User: How can a nanobody grip a site where small hydrophobic side chains sit among acidic and basic ones? The target comes from the large subunit of Streptomyces lincolnensis nitrite reductase (NAD(P)H).

Target: MASGKNRIVRRGNPDDAFAALHVCEDGTLLGAAAINDPHTVRAARRIQERKKRVDPALLADPTTNLRRLAR

Starting nanobody: QVQLVEYGGGSVQAGGYLRLSCVASGSIYSILTMGWYRQAPGKERELVASITRSGYTFYADSVKGRFTISRDNAKNTVYLQMNSLKPEDTAVYYCAAVRDGPELEVYWGQGTQVTVSS

Predicted complex (target, then binder):
């Protein structure tokens, strides 16, 4: 269950490919939206479907391989 | 495979400050984040702050602007500077590390008590 405050974590470059990830402070991923970045949306959906909790700082870090987090 | 040792807990009066440190050893090359959680009596453990290897941070709203997380990569150490402490910050603080192994693995320190009296 998601607990605590909901936050928006931004990933990528707003001038190019950009995503906004809706996350709880406990690491539960609630949703994702993106502009020109379908890979991030797809990875976020896998994380959500598999009910993975992810440190929100990892979601913000563009060097993080989100596909690996979904495993 | 990862050991975490916390330092710096203690008792202070409200408005005071403390600095926690956490030293990681073992399989440290695959650590993705280090951070701090806290647990007060009767409450669930909650994320306080975390920092990725490349320096991206996250702070709980309850500590934003008062706490600062930083890291020293050469020492494999993460610090939590806690300023403007309030009685509500009283908790056991745990260092945590997320390691990228065959699956993501979370490692915990033993915890250090922080007590803030009014």
């Amino acid at each position: 269950m998601a607990s605590g405050k909901n936050r928006i974590v931004r990933r990528g470059n707003p001038d190019d490919a950009f995503a906004a990830l809706h996350v709880c402070e406990d690491g539960t991923l609630l949703g994702a939206a993106a502009i020109n970045d379908p890979h991030t949306v797809r990875a976020a959906r896998r994380i959500q479907e598999r009910k993975k909790r992810v440190d929100p700082a990892l979601l913000a870090d563009p060097t993080t391989n989100l596909r690996r987090l979904a495993r | 495979q990862v050991q975490l040792v916390e330092y710096g807990g203690g008792s202070v009066q409200a408005g005071g400050y403390l600095r926690l440190s956490c030293v990681a050893s073992g399989s440290i090359y695959s650590i993705l984040t280090m951070g701090w959680y806290r647990q007060a009596p009767g409450k669930e453990r909650e994320l306080v702050a975390s920092i990725t290897r490349s320096g991206y941070t996250f702070y709980a709203d309850s500590v934003k602007g008062r706490f600062t997380i930083s890291r020293d990569n050469a020492k494999n150490t993460v610090y939590l500077q806690m300023n403007s402490l309030k009685p509500e910050d009283t908790a056991v603080y745990y260092c945590a590390a997320v390691r990228d192994g065959p699956e993501l693995e979370v490692y915990w320190g033993q915890g250090t008590q922080v007590t803030v009296s009014s």

Expert: It has to cover nonpolar surface while giving nearby charges suitable partners. The structures and binding outcomes here are computed, not measured. Numbering runs sequentially along each chain, and each variant is compared with the parent, the best design so far.

User: How does affinity respond to proline in place of the binder's Ser50, leucine in place of Gly101 and phenylalanine in place of Leu104, all together?

Expert: Predicted affinity falls sharply. In the parent, Ser50 hydrogen-bonds to target Asp55, the Gly101 backbone hydrogen-bonds to target Arg68, and Leu104 rests against target Leu69. The variant has no reliable bound structure, and no single swap can be blamed.

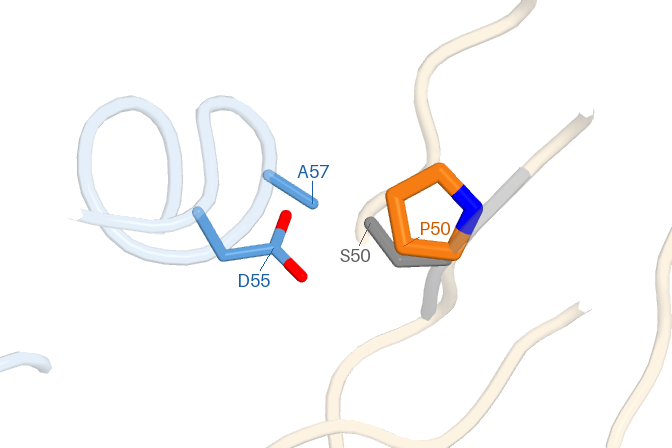
Proline in place of Ser50 near target Asp55 and Ala57, with the old side chain gray, the new one orange and target residues blue. Dashes in these pictures mark polar contacts in a single prediction; the discussion ignores those that don't recur across predictions.

User: Good or bad for binding: asparagine in place of Asp100, in CDR3?

Expert: Bad, by prediction. Aspartate forms a salt bridge with target Arg68. Asparagine still lies against that arginine and hydrogen-bonds to it, so the missing negative charge probably explains the loss.

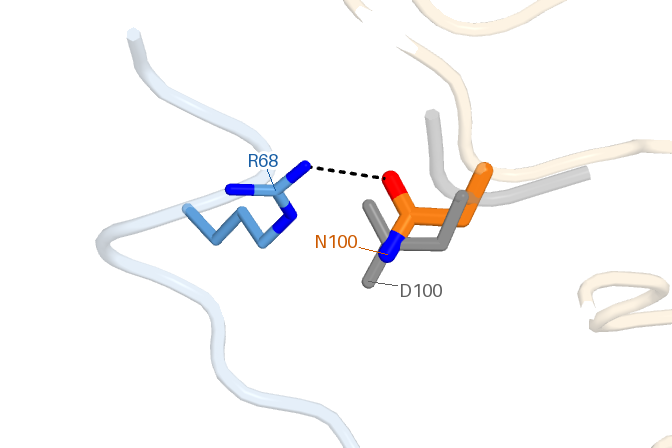
Asparagine in place of Asp100, with target Arg68.

User: Can you tell me whether arginine in place of Asp100 improves or worsens binding?

Expert: It is predicted to worsen it. No dependable binding geometry emerges, but a positive charge replacing the partner of target Arg68 would plausibly repel it.

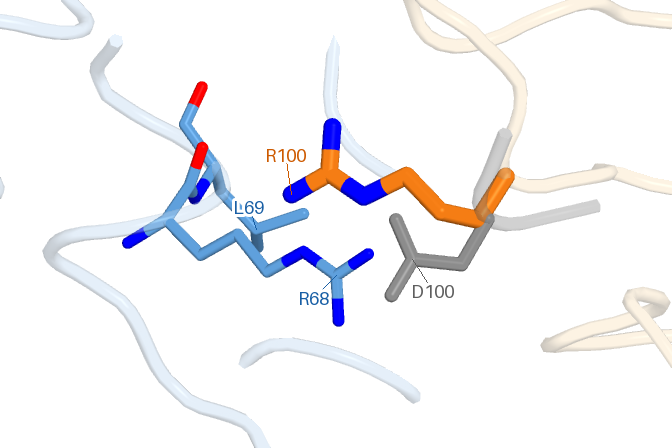
Arginine in place of Asp100, with target Arg68 and Leu69.

User: Evaluate isoleucine in place of Leu104, in CDR3: better binder, worse or equivalent?

Expert: A better binder in the model, and the new parent. Both side chains nestle against target Leu69. Isoleucine branches closer to the backbone and may fit better, though the contacts show no distinction.

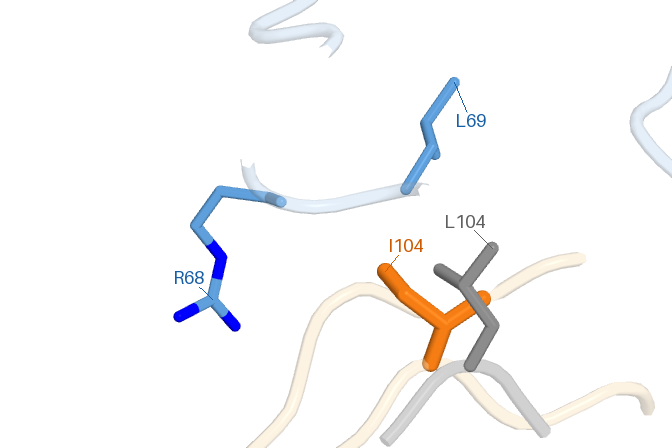
Isoleucine in place of Leu104, with target Arg68 and Leu69.

User: Is the interface damaged by combining serine in place of Tyr56, isoleucine in place of Thr57 and leucine in place of Pro102?

Expert: Yes, predicted binding suffers badly. The parent's Tyr56 covers target Ala60, Asp61 and Pro62, whereas Thr57 only grazes target Ala57 and Pro102 brushes target Arg68. Losing the ring is a plausible cause, but the swaps come together and the variant's placement is uncertain.

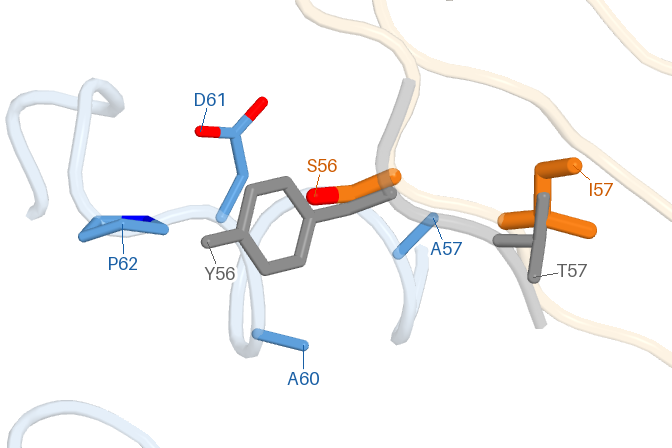
Serine in place of Tyr56 and isoleucine in place of Thr57, with target Ala57, Ala60, Asp61 and Pro62.

User: What does alanine in place of Asp100 do to affinity?

Expert: Computed affinity drops steeply. The salt bridge disappears, and alanine hardly reaches target Arg68. It offers neither aspartate's charge nor asparagine's hydrogen bond, which may explain the size of the loss.

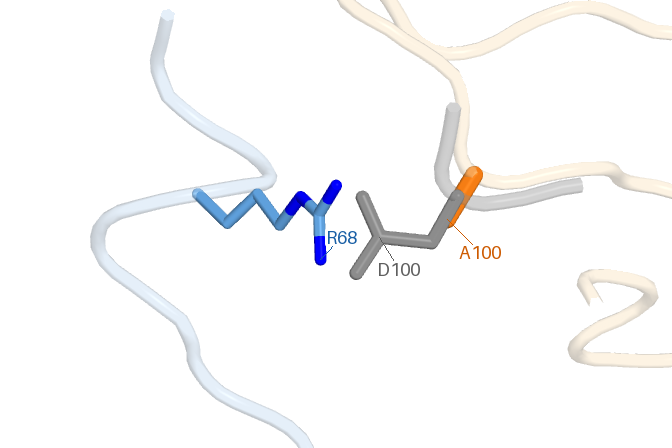
Alanine in place of Asp100, with target Arg68.

User: Is tyrosine in place of Phe58, in CDR2, good or bad for binding?

Expert: The prediction is bad. Either ring sits against target Arg7, Glu25, Pro56 and Ala57, but with tyrosine, binder Leu32 loses its packing with target Leu58, and binder Leu47 with target Pro56. The added hydroxyl may shift the fit, though the cause is unclear.

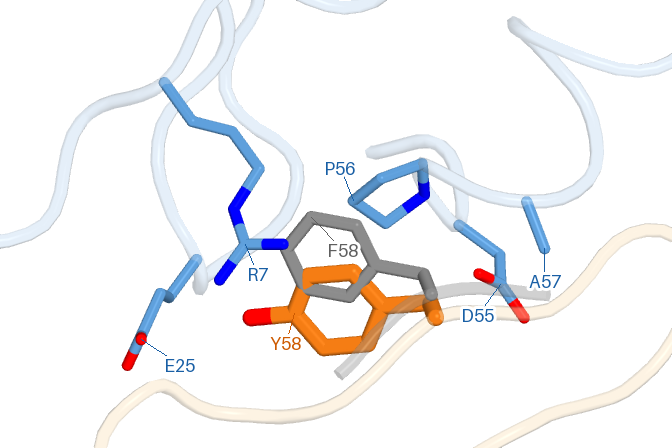
Tyrosine in place of Phe58, with target Arg7, Glu25, Asp55, Pro56 and Ala57.

User: Does leucine in place of Thr33, in CDR1, improve or worsen binding?

Expert: It improves predicted binding and joins Ile104 in the parent. Threonine hydrogen-bonds to target Asp55 and touches target Leu58; leucine gives up the bond and packs against both. Extra nonpolar contact may outweigh that bond, especially as binder Ser50 also serves Asp55. The Leu32 and Leu47 contacts vanish here too, so losing them need not be costly.

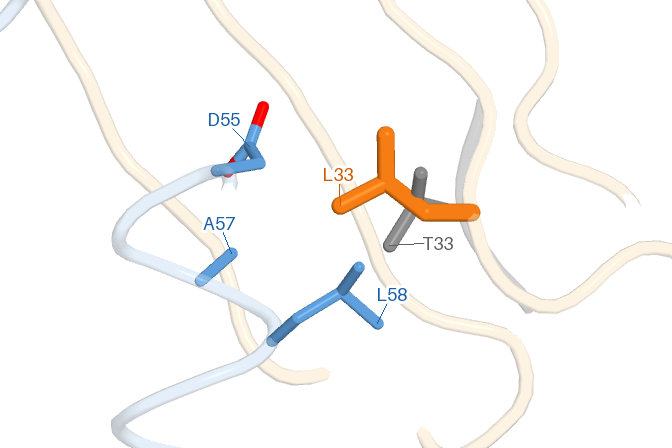
Leucine in place of Thr33, with target Asp55, Ala57 and Leu58.

User: Better, worse or equivalent: aspartate in place of Phe58?

Expert: A worse binder, as modelled. Aspartate keeps contact with target Pro56 and Ala57 and gains a salt bridge to target Arg7, but sits near the like charge of target Asp55. Arg7 also loses its salt bridge with binder Asp61 and its hydrogen bond with the binder's Tyr59 backbone, while Asp61 stops packing against target Lys5. The new pairing apparently costs more than it brings.

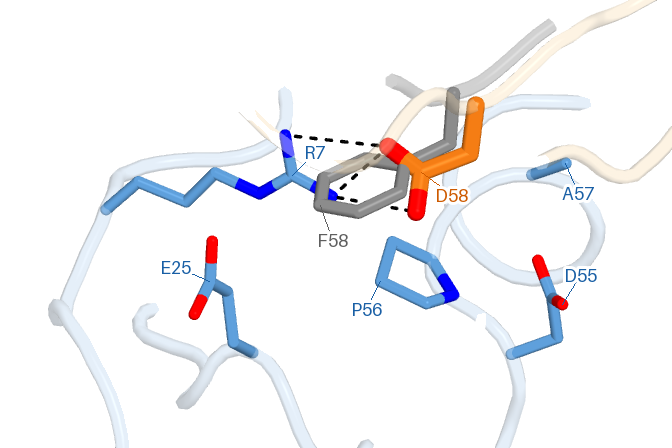
Aspartate in place of Phe58, with target Arg7, Glu25, Asp55, Pro56 and Ala57.

User: Would serine in place of Tyr29 damage the interface?

Expert: No, binding is predicted to hold. Neither residue at this CDR1 position keeps contact with the target. With no gain, the parent stays.

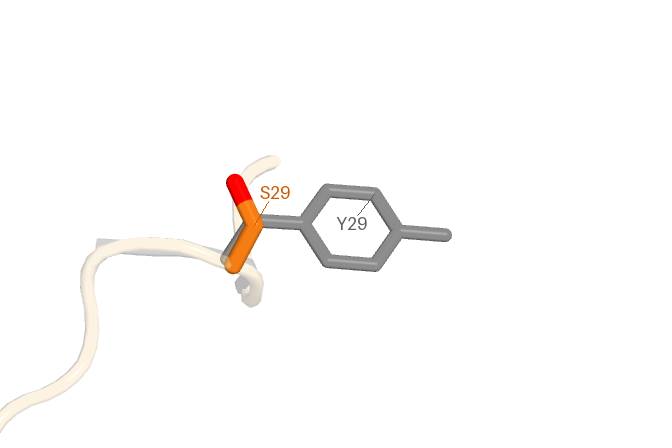
Serine in place of Tyr29, with no target residue close enough to draw.

User: Evaluate the effect of valine in place of Ile28 on affinity.

Expert: There is no discernible predicted effect. Neither side chain steadily engages the target, so trimming a carbon in CDR1 removes no interface packing. Isoleucine remains.

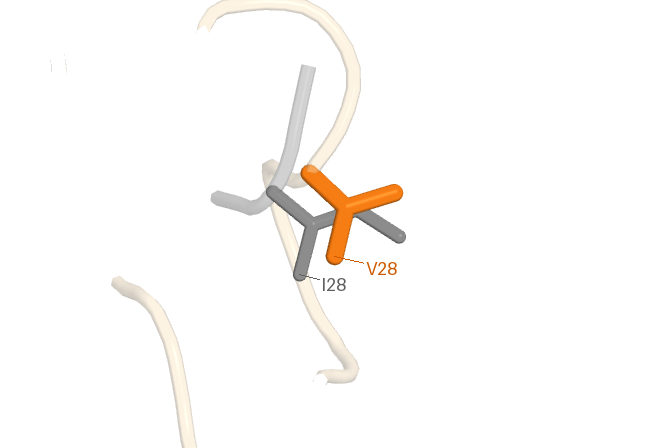
Valine in place of Ile28, with no target residue nearby.

User: Good or bad: tyrosine in place of Arg99?

Expert: Neither, by prediction, so arginine stays. Although next to Asp100 in CDR3, this position makes no lasting target contact with either residue.

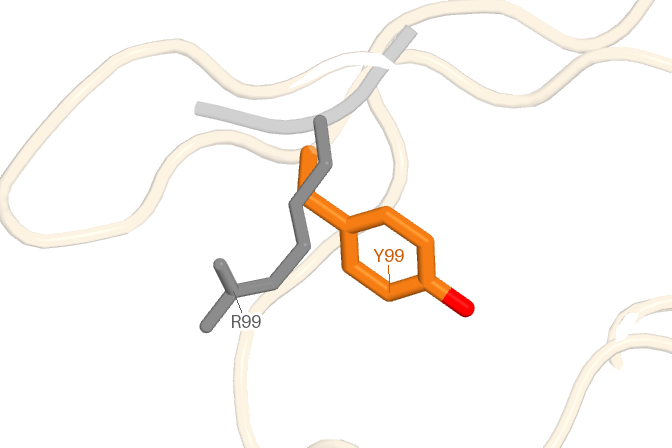
Tyrosine in place of Arg99, with no target residue in range.

User: Can you tell me whether asparagine in place of Tyr56 helps or hurts?

Expert: It greatly worsens modelled binding. Asparagine keeps contact with target Asp61 but leaves Ala60 and Pro62 behind. This lone CDR2 swap suggests that the broad ring matters, since aromatic faces pack well against proline and methyl groups.

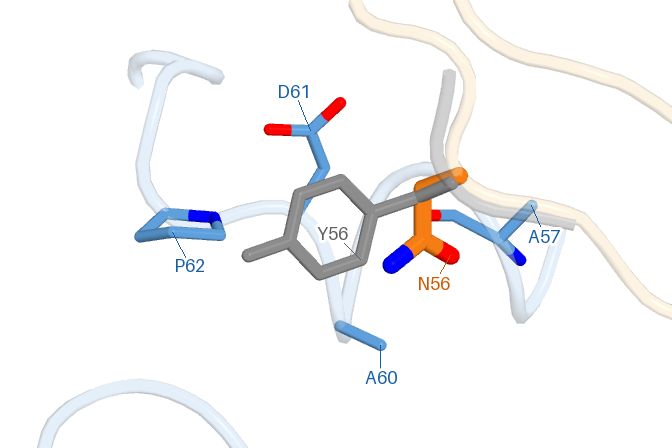
Asparagine in place of Tyr56, with target Ala57, Ala60, Asp61 and Pro62.

User: Evaluate histidine in place of Phe58: better, worse or equivalent?

Expert: A far worse binder, computationally. The smaller, more polar ring still meets target Arg7, Pro56 and Ala57, but not Glu25. The hydrogen bond from binder Tyr59 to Arg7 also goes, as does binder Asp61's packing against target Lys5. Phenylalanine's size and nonpolar character seem to support the neighboring contacts.

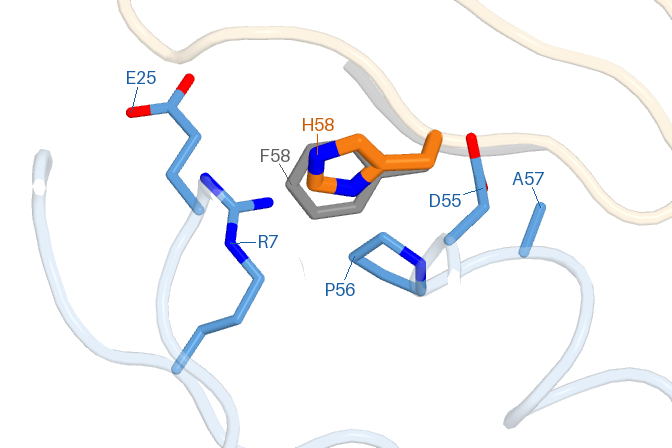
Histidine in place of Phe58, with target Arg7, Glu25, Asp55, Pro56 and Ala57.

User: Does threonine in place of Leu32, in CDR1, harm the interface?

Expert: Yes, binding is expected to suffer. Leucine lightly touches target Leu58 and Leu69; threonine reaches only Leu58, and binder Ile104 loses its packing with Leu69. Binder Asp61 gains a salt bridge to target Lys5, and Asp100 gains packing against target Arg68, but these apparently cannot offset the thinner hydrophobic contact.

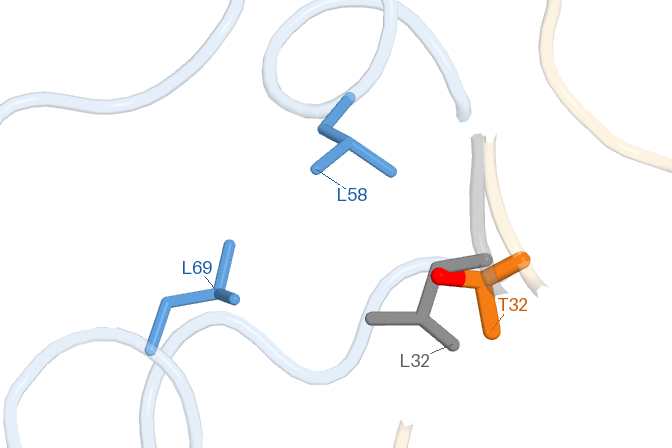
Threonine in place of Leu32, with target Leu58 and Leu69.

User: How is affinity affected by glycine in place of Ser30, arginine in place of Met34 and asparagine in place of Val106, together?

Expert: Predicted affinity increases, and all three are kept. None of these CDR1 and CDR3 positions steadily touches the target, before or after. Binder Asp61 gains a salt bridge to target Lys5, but that also appears in the less favorable Thr32 variant. The benefit may be indirect, and no single swap can take the credit.

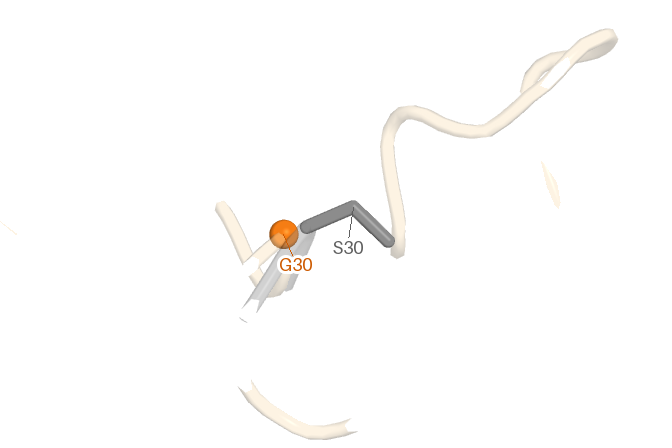
Glycine in place of Ser30, with no target residue close enough to draw.

User: Which design comes out best overall?

Expert: That last variant, carrying Gly30, Leu33, Arg34, Ile104 and Asn106. It is predicted to bind far better than the starting nanobody, with a confidently modelled interface.

Final nanobody: QVQLVEYGGGSVQAGGYLRLSCVASGSIYGILLRGWYRQAPGKERELVASITRSGYTFYADSVKGRFTISRDNAKNTVYLQMNSLKPEDTAVYYCAAVRDGPEIENYWGQGTQVTVSS

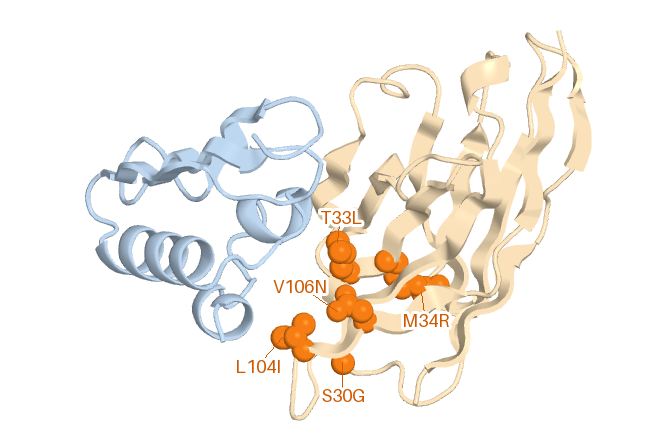
The final complex, with the target pale blue, the binder pale orange and side chains that differ from the start as orange spheres.

User: What does this target want from a binder?

Expert: The predictions favor two aromatic rings in CDR2: Tyr56 over target Ala60, Asp61 and Pro62, and Phe58 against target Arg7, Glu25, Pro56 and Ala57. They also favor aliphatic side chains near the target's Leu58 and Leu69, supplied by binder Leu32, Leu33 and Ile104, and a negative charge at binder position 100 facing target Arg68.

Polar contacts persist around these, though none is tested alone. Binder Ser50 bonds to target Asp55, Thr52 and Ser54 to target Asp61, and the Tyr59 and Gly101 backbones to target Arg7 and Arg68 respectively. The binder's framework Asp61 pairs with target Lys5 and Arg7.

The models argue against shrinking Tyr56 or Leu32, making position 58 more polar, and neutralizing or reversing the charge of Asp100.